Interviewer: How does a binder cover a hydrophobic patch that has charged side chains all around it? That is the problem at this largely helical site on an MPN domain-containing protein from Sphingomonas.

The target sequence is: MFQQRAESFLLNGLGPARHFFSGLLAECDPRREHLWVAHLDEQDRCIHLTRFDGGDGEAPLPFREVVADAAVHGSVGIVLAHNHPSGDATPSASDCALTRRLALVGEAMDVALLDHLVLAGSECTSMRSMGLI

The starting minibinder, 83 residues long, is: MTEFELLRLITRVLLDRYIEEDLKQLIDAMENEPDFFNEVAGDLLFIYFNSKYPPDEEIAKKYVEEFKVAVRELYPEVKKRNN

Folding the sequences together gives this model.
């Protein structure tokens, strides 16, 4: 009857990250915007995961909560993901600006923002791969 | 001082992870580079507390002034404790 602790999912590349977040989205209402923050250890294992929901609008990226979680859990990396119910995986200007700021704050606390993925239907945009961050 | 260096110092204060030298450098920036300080700090503080972009100028300005007060109050206290 021993229950394993929640297993860490390895987020060591775009493929694993896309697979991970696509699975999370499948469990959520796709007509609403959701944003996930995966906190990683030194081996790129997810040690803490949060979700923020946008209701009828954009999902928030709550800087203070994300930063506090990173400090509490000893995160060395963060991967962000959110979905666009519209089906357009293009990151908005706001998405880019907030993500860049979080990346700089993370650097200040020795936490690497590895990527921010935008999921839209079967499409996935990596902001890192596009040079947006 | 670069934008990154200033962001780092502000972030350390927000996380309660600052040392005496950090506060000294912040005060120096407030006095010697006030426009630069206000712009960078306003942007970061607004985004940090409101999680929105672009910043509301009046709210950002209020946060900057509150932050300056906090840093000026913290510096002498930390200086005492380090002795």
């Amino acid at each position: 009857m021993f229950q394993q602790r929640a297993e860490s999912f390895l987020l060591n590349g775009l493929g694993p990250a896309r697979h991970f977040f696509s699975g999370l989205l499948a469990e959520c209402d796709p007509r609403r915007e959701h944003l996930w923050v995966a906190h990683l250890d030194e081996q790129d294992r997810c040690i803490h995961l949060t979700r923020f929901d946008g209701g009828d609008g954009e999902a928030p990226l709550p800087f203070r909560e994300v930063v506090a979680d990173a400090a509490v859990h000893g995160s060395v990396g963060i991967v962000l993901a959110h979905n666009h119910p519209s089906g357009d995986a293009t990151p908005s200007a706001s998405d880019c600006a907030l993500t860049r700021r979080l990346a700089l704050v993370g650097e200040a606390m020795d936490v690497a923002l590895l990527d921010h993925l935008v999921l839209a239907g079967s499409e996935c945009t990596s902001m890192r791969s596009m040079g947006l961050i | 001082m670069t934008e990154f260096e200033l962001l780092r110092l502000i972030t350390r204060v927000l996380l309660d992870r600052y040392i005496e030298e950090d506060l000294k450098q912040l005060i120096d920036a407030m006095e010697n580079e006030p426009d630069f300080f206000n712009e960078v700090a306003g942007d970061l503080l607004f985004i940090y507390f409101n999680s929105k972009y672009p910043p509301d100028e009046e709210i950002a300005k209020k946060y900057v002034e509150e932050f300056k007060v906090a840093v000026r109050e913290l510096y002498p206290e930390v200086k005492k404790r380090n002795n």

Designer: It has to bury nonpolar surface without taking charges out of water and leaving them unpartnered. All the structures and binding outcomes we discuss are computed, not measured. Each round is compared with the template, the best design up to that point.

Interviewer: Is D43E an improvement over the starting design?

Designer: No, predicted binding is on par. The binder's D43, in helix 4, forms a salt bridge with target R101, and glutamate keeps it. The pairing seems to tolerate an extra methylene. The template is unchanged.

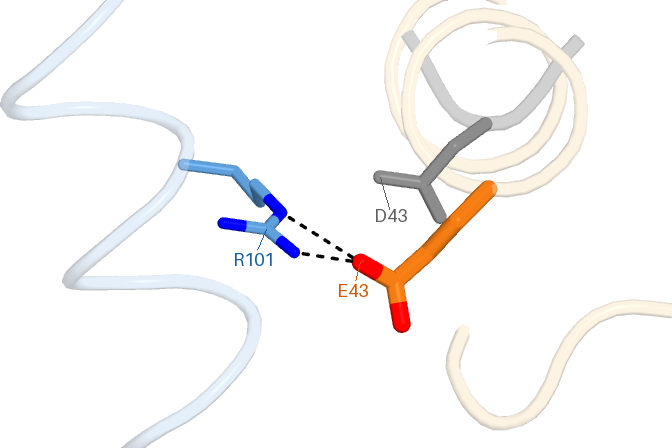
D43E beside target R101, with the old side chain gray, the new one orange and the target's residues blue. Here and below, any dashes link polar atoms that lie close in one sampled model; the text goes by what most predictions agree on, which may be fewer bonds.

Interviewer: Characterise the binding outcome of Y53E.

Designer: Severely impaired binding is predicted. The binder's loop residue Y53 rests against target A97 and L98, whereas the variant has no reliable placement. A carboxylate is probably a poor substitute for a ring on that nonpolar surface. Y53 stays.

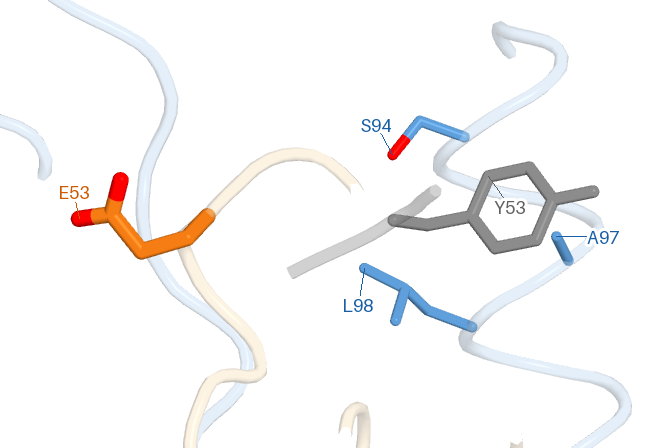
Y53E laid onto the earlier pose, near target S94, A97 and L98.

Interviewer: How does S51R change affinity?

Designer: It is expected to lower it sharply. S51, in the same binder loop, hydrogen-bonds to the backbone of target L61 and F63. With arginine, no convincing complex emerges, perhaps because such a long side chain cannot fit so near the backbone. Serine remains.

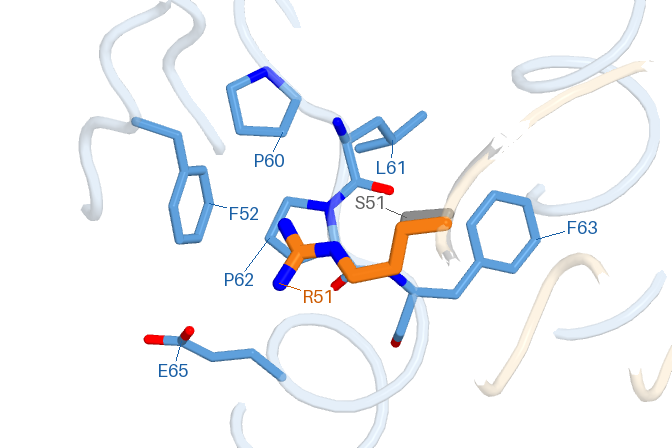
S51R laid onto the earlier pose, near target P60, L61, P62 and F63.

Interviewer: Before I put T11L on the order sheet, does it hurt binding?

Designer: Yes, predicted binding suffers badly. T11, in binder helix 1, sits against target A108, and with leucine the binding arrangement becomes uncertain. The space may be too tight for a larger residue, so the template keeps threonine.

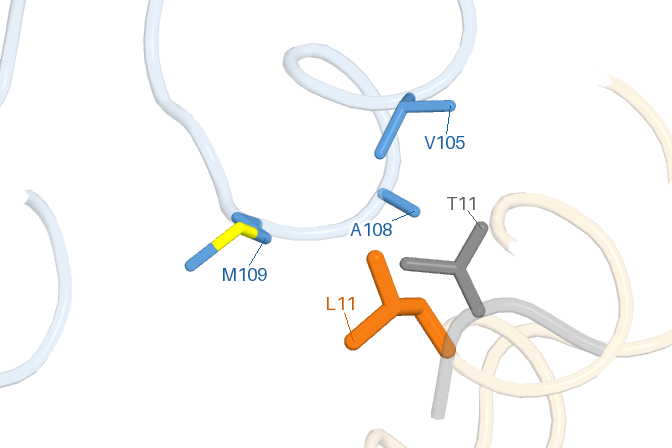
T11L with target V105, A108 and M109.

Interviewer: How does F49E affect the thermodynamic favourability of binding?

Designer: It goes up, in the prediction. F49, in binder helix 4, leans on target R64, while glutamate forms a salt bridge with it. Pairing with that charge apparently offers more than laying a ring against it. F49E enters the template.

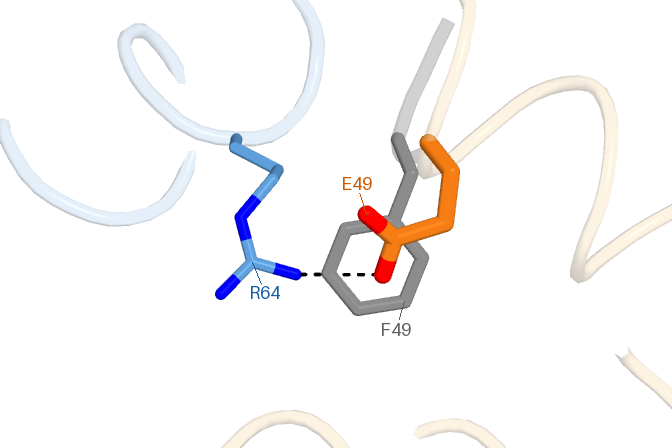
F49E beside target R64.

Interviewer: Does F4I improve on that template?

Designer: Yes, modelled binding improves. Both side chains touch target L104 and E107 from binder helix 1, but nearby contacts shift. Binder R8 gains a salt bridge with target D110, binder L15 reaches target A71, and binder T11 trades target A108 for M109. The smaller residue may let the helix settle differently. F4I is carried forward.

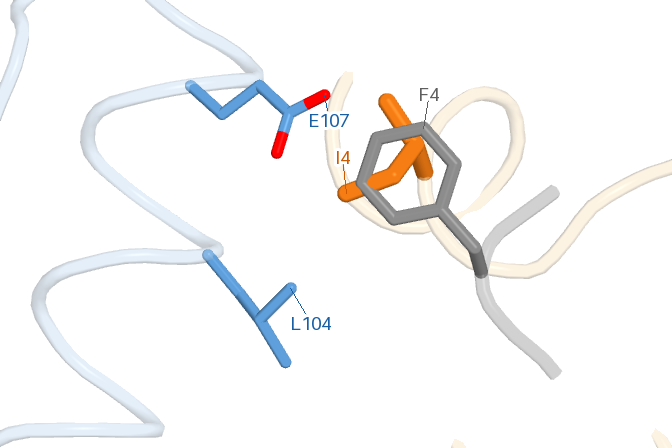
F4I with target L104 and E107.

Interviewer: What is the binding outcome of L7F+S51N?

Designer: Impaired binding is predicted. In binder helix 1, F7 keeps leucine's contact with target L104 and adds V105. N51 lies against target L61 and P62, retaining the backbone hydrogen bond to F63 but not to L61. Binder I47 gains target L98, while binder I4 loses target E107. Neither substitution can be blamed alone, and neither is kept.

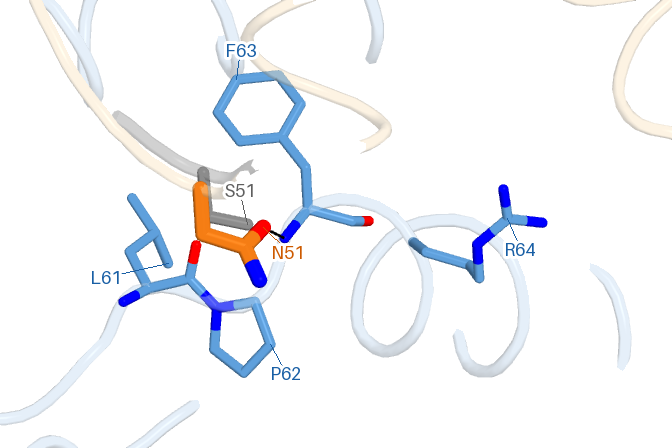
S51N with target L61, P62, F63 and R64.

Interviewer: What does L7Q do to affinity?

Designer: It lowers predicted affinity greatly. Binder L7 contacts target L104, and the glutamine variant cannot be placed with confidence. A polar amide likely pays for leaving water without finding a partner there. Leucine stays.

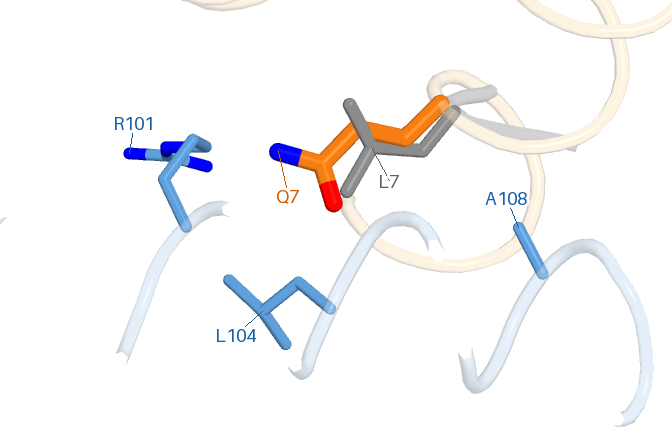
L7Q laid onto the earlier pose, near target R101, L104 and A108.

Interviewer: Suppose I order E3R+D43M. Does it hurt binding?

Designer: Yes, computed binding suffers heavily. The binder's E3, in helix 1, and D43 both form salt bridges with target R101. Their replacements meet target A108 instead, R3 through a backbone hydrogen bond and M43 through packing. Binder I4 and L15 lose target L104 and A71, respectively. Removing both acids may let the binder slip, though their separate effects are unknown. The pair is dropped.

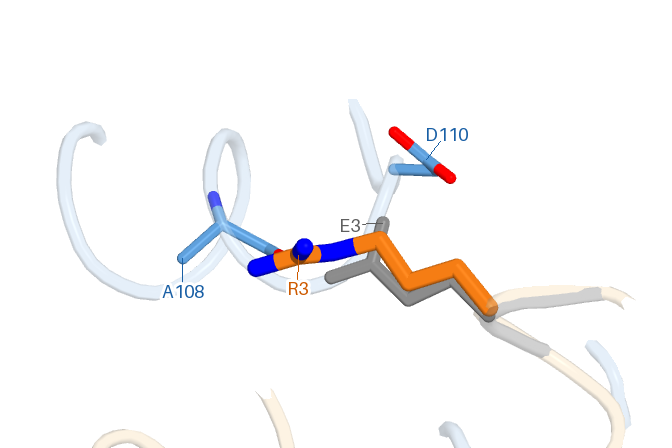
E3R near target A108 and D110, with the old binder laid onto the new pose.

Interviewer: How is the favourability of binding affected by R12L?

Designer: It is predicted to rise. Neither residue at this helix 1 position makes a lasting contact with the target. Binder I47 gains target L98, while binder R8 loses its bridge to target D110 and binder L15 loses target A71. These contacts do not explain the gain. R12L joins the template.

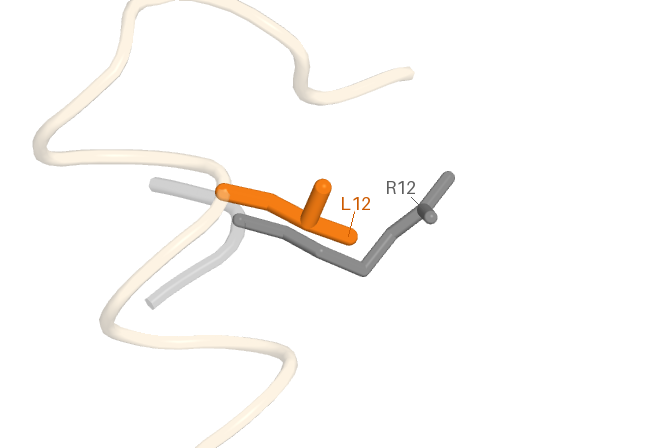
R12L, with no target residue close enough to be drawn.

Interviewer: Is Y48I an improvement over the template?

Designer: No, it is a large step backward in predicted binding. Y48, in binder helix 4, covers target R64 and V67, whereas isoleucine touches F63 and R64. A broad ring may be needed to reach V67. Tyrosine is retained.

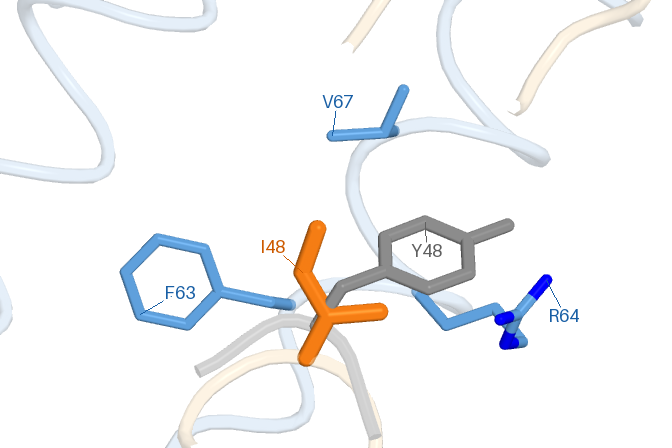
Y48I with target F63, R64 and V67.

Interviewer: How would you characterise L15T?

Designer: Modelled binding is impaired. L15, in binder helix 1, lies against target V67 and A68, but threonine only grazes V67. Binder R17 also loses its packing against target A71, as does binder I47 against target L98. Threonine seems too short and polar for this patch, so L15 stays.

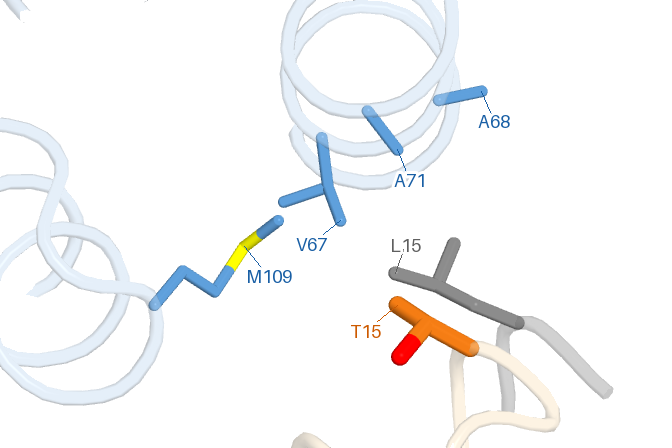
L15T with target V67, A68, A71 and M109.

Interviewer: How does E49Y change affinity?

Designer: A steep fall is expected. Binder E49 loses its salt bridge with target R64, and tyrosine finds no consistent partner. Binder I47 also loses target L98. Both aromatics tried here fare worse than glutamate, which suggests that the charge matters. E49 remains.

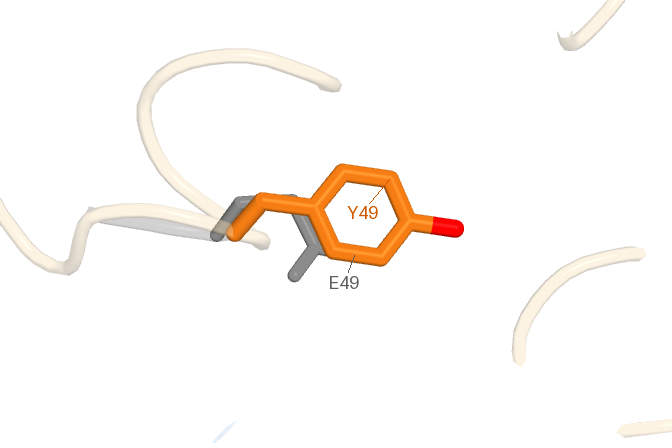
E49Y, with the old binder laid onto the new pose and no target residue near enough to draw.

Interviewer: Before Y48E+S51W goes on an order, would it hurt binding?

Designer: Yes, predicted binding suffers greatly. E48 gives up target V67, touches F63, and forms a salt bridge and backbone hydrogen bond with R64. W51 exchanges serine's hydrogen bonds for one to the backbone of target A59, and contacts E58, A59, P60 and L98. Binder L14 and L15 now meet target R64, while binder R17 and Y53 lose packing against target A71 and L98, respectively. The new contacts may reflect a displaced binder. Neither substitution is kept.

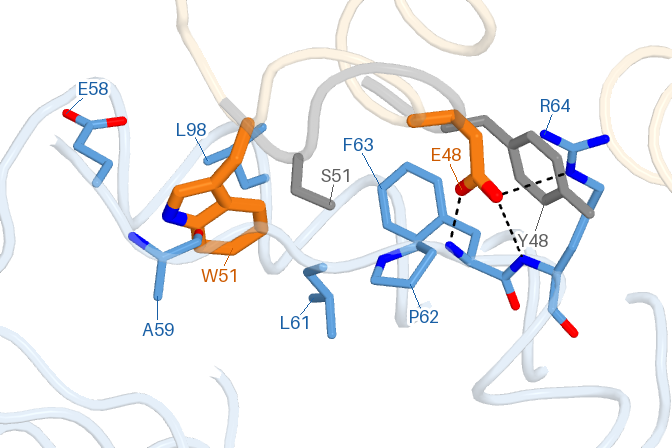
Y48E+S51W near target E58, A59, F63, R64 and L98, with the old binder laid onto the new pose.

Interviewer: What happens to the favourability of binding with R17N+Y48W?

Designer: It goes up, as computed. The binder's loop residue R17 touches target A71 and hydrogen-bonds to its backbone, while N17 has no persistent contact. W48 keeps target R64 and V67 and adds F63, although binder S51 loses both hydrogen bonds to the target backbone. The wider ring plausibly helps, but neither substitution is tested alone. Both enter the template.

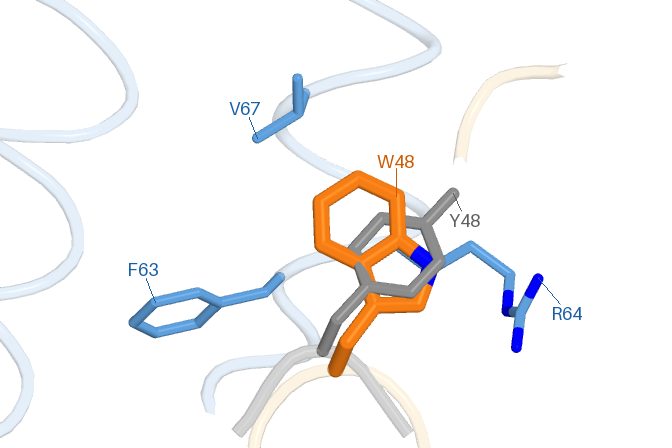
Y48W with target F63, R64 and V67.

Interviewer: Is I4K an improvement on that?

Designer: No, predicted binding is about level. Binder I4 contacts target L104, E107 and A108. Lysine keeps A108 and forms a salt bridge with target D110, which may offset the lost packing. The template keeps I4.

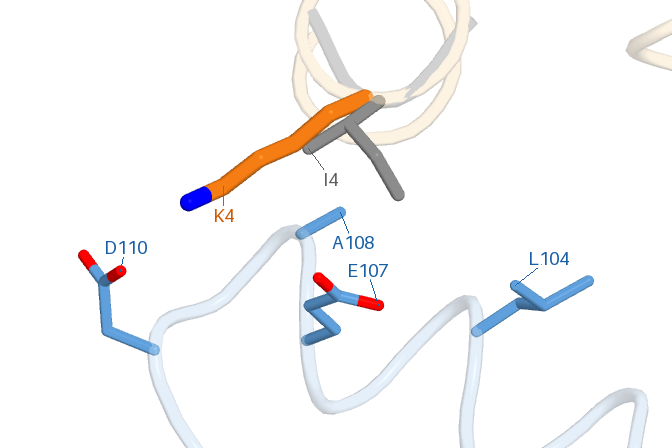
I4K with target L104, E107, A108 and D110.

Interviewer: Which design ranks best overall?

Designer: The one carrying F4I+R12L+R17N+Y48W+F49E. Its predicted binding is far better than the starting design's, and its interface is modelled with confidence.

Its sequence is: MTEIELLRLITLVLLDNYIEEDLKQLIDAMENEPDFFNEVAGDLLFIWENSKYPPDEEIAKKYVEEFKVAVRELYPEVKKRNN

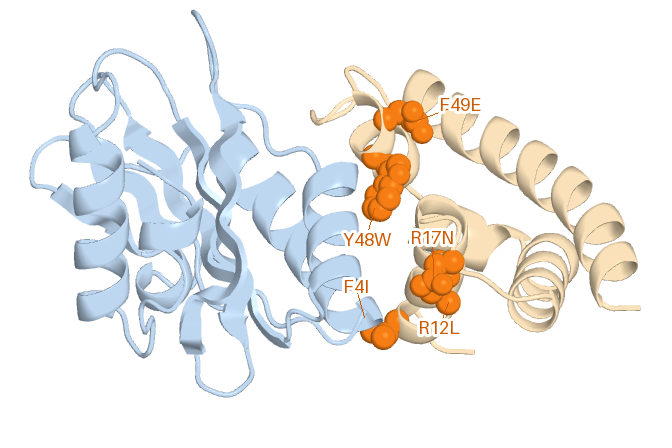
The final complex, with the target pale blue, the binder pale orange and side chains that differ from the start as orange spheres.

Interviewer: So what does this target want from a binder?

Designer: The predictions favour a fitted nonpolar centre. From helix 1, binder L7 meets target L104, T11 meets M109, and L15 covers V67 and A68. Binder L44 and I47 share target F63, and binder Y53 covers target A97 and L98. Position 48 does best with a large aromatic, while position 4 accepts isoleucine or lysine.

Around that centre, they favour acids facing the target's arginines: aspartate or glutamate at binder position 43 for R101, and glutamate at 49 for R64. Binder R8 supplies the opposite charge for target D110. Leucine is preferred to arginine at binder position 12, for unclear reasons.

On the binder, they disfavour polar replacements at 7 and 15, an acid at 53, extra bulk at 11 and 51, and removing the acids at 3 and 43 together. New contacts alone do not ensure better predicted binding, so each side chain should suit both the space and the chemistry it faces.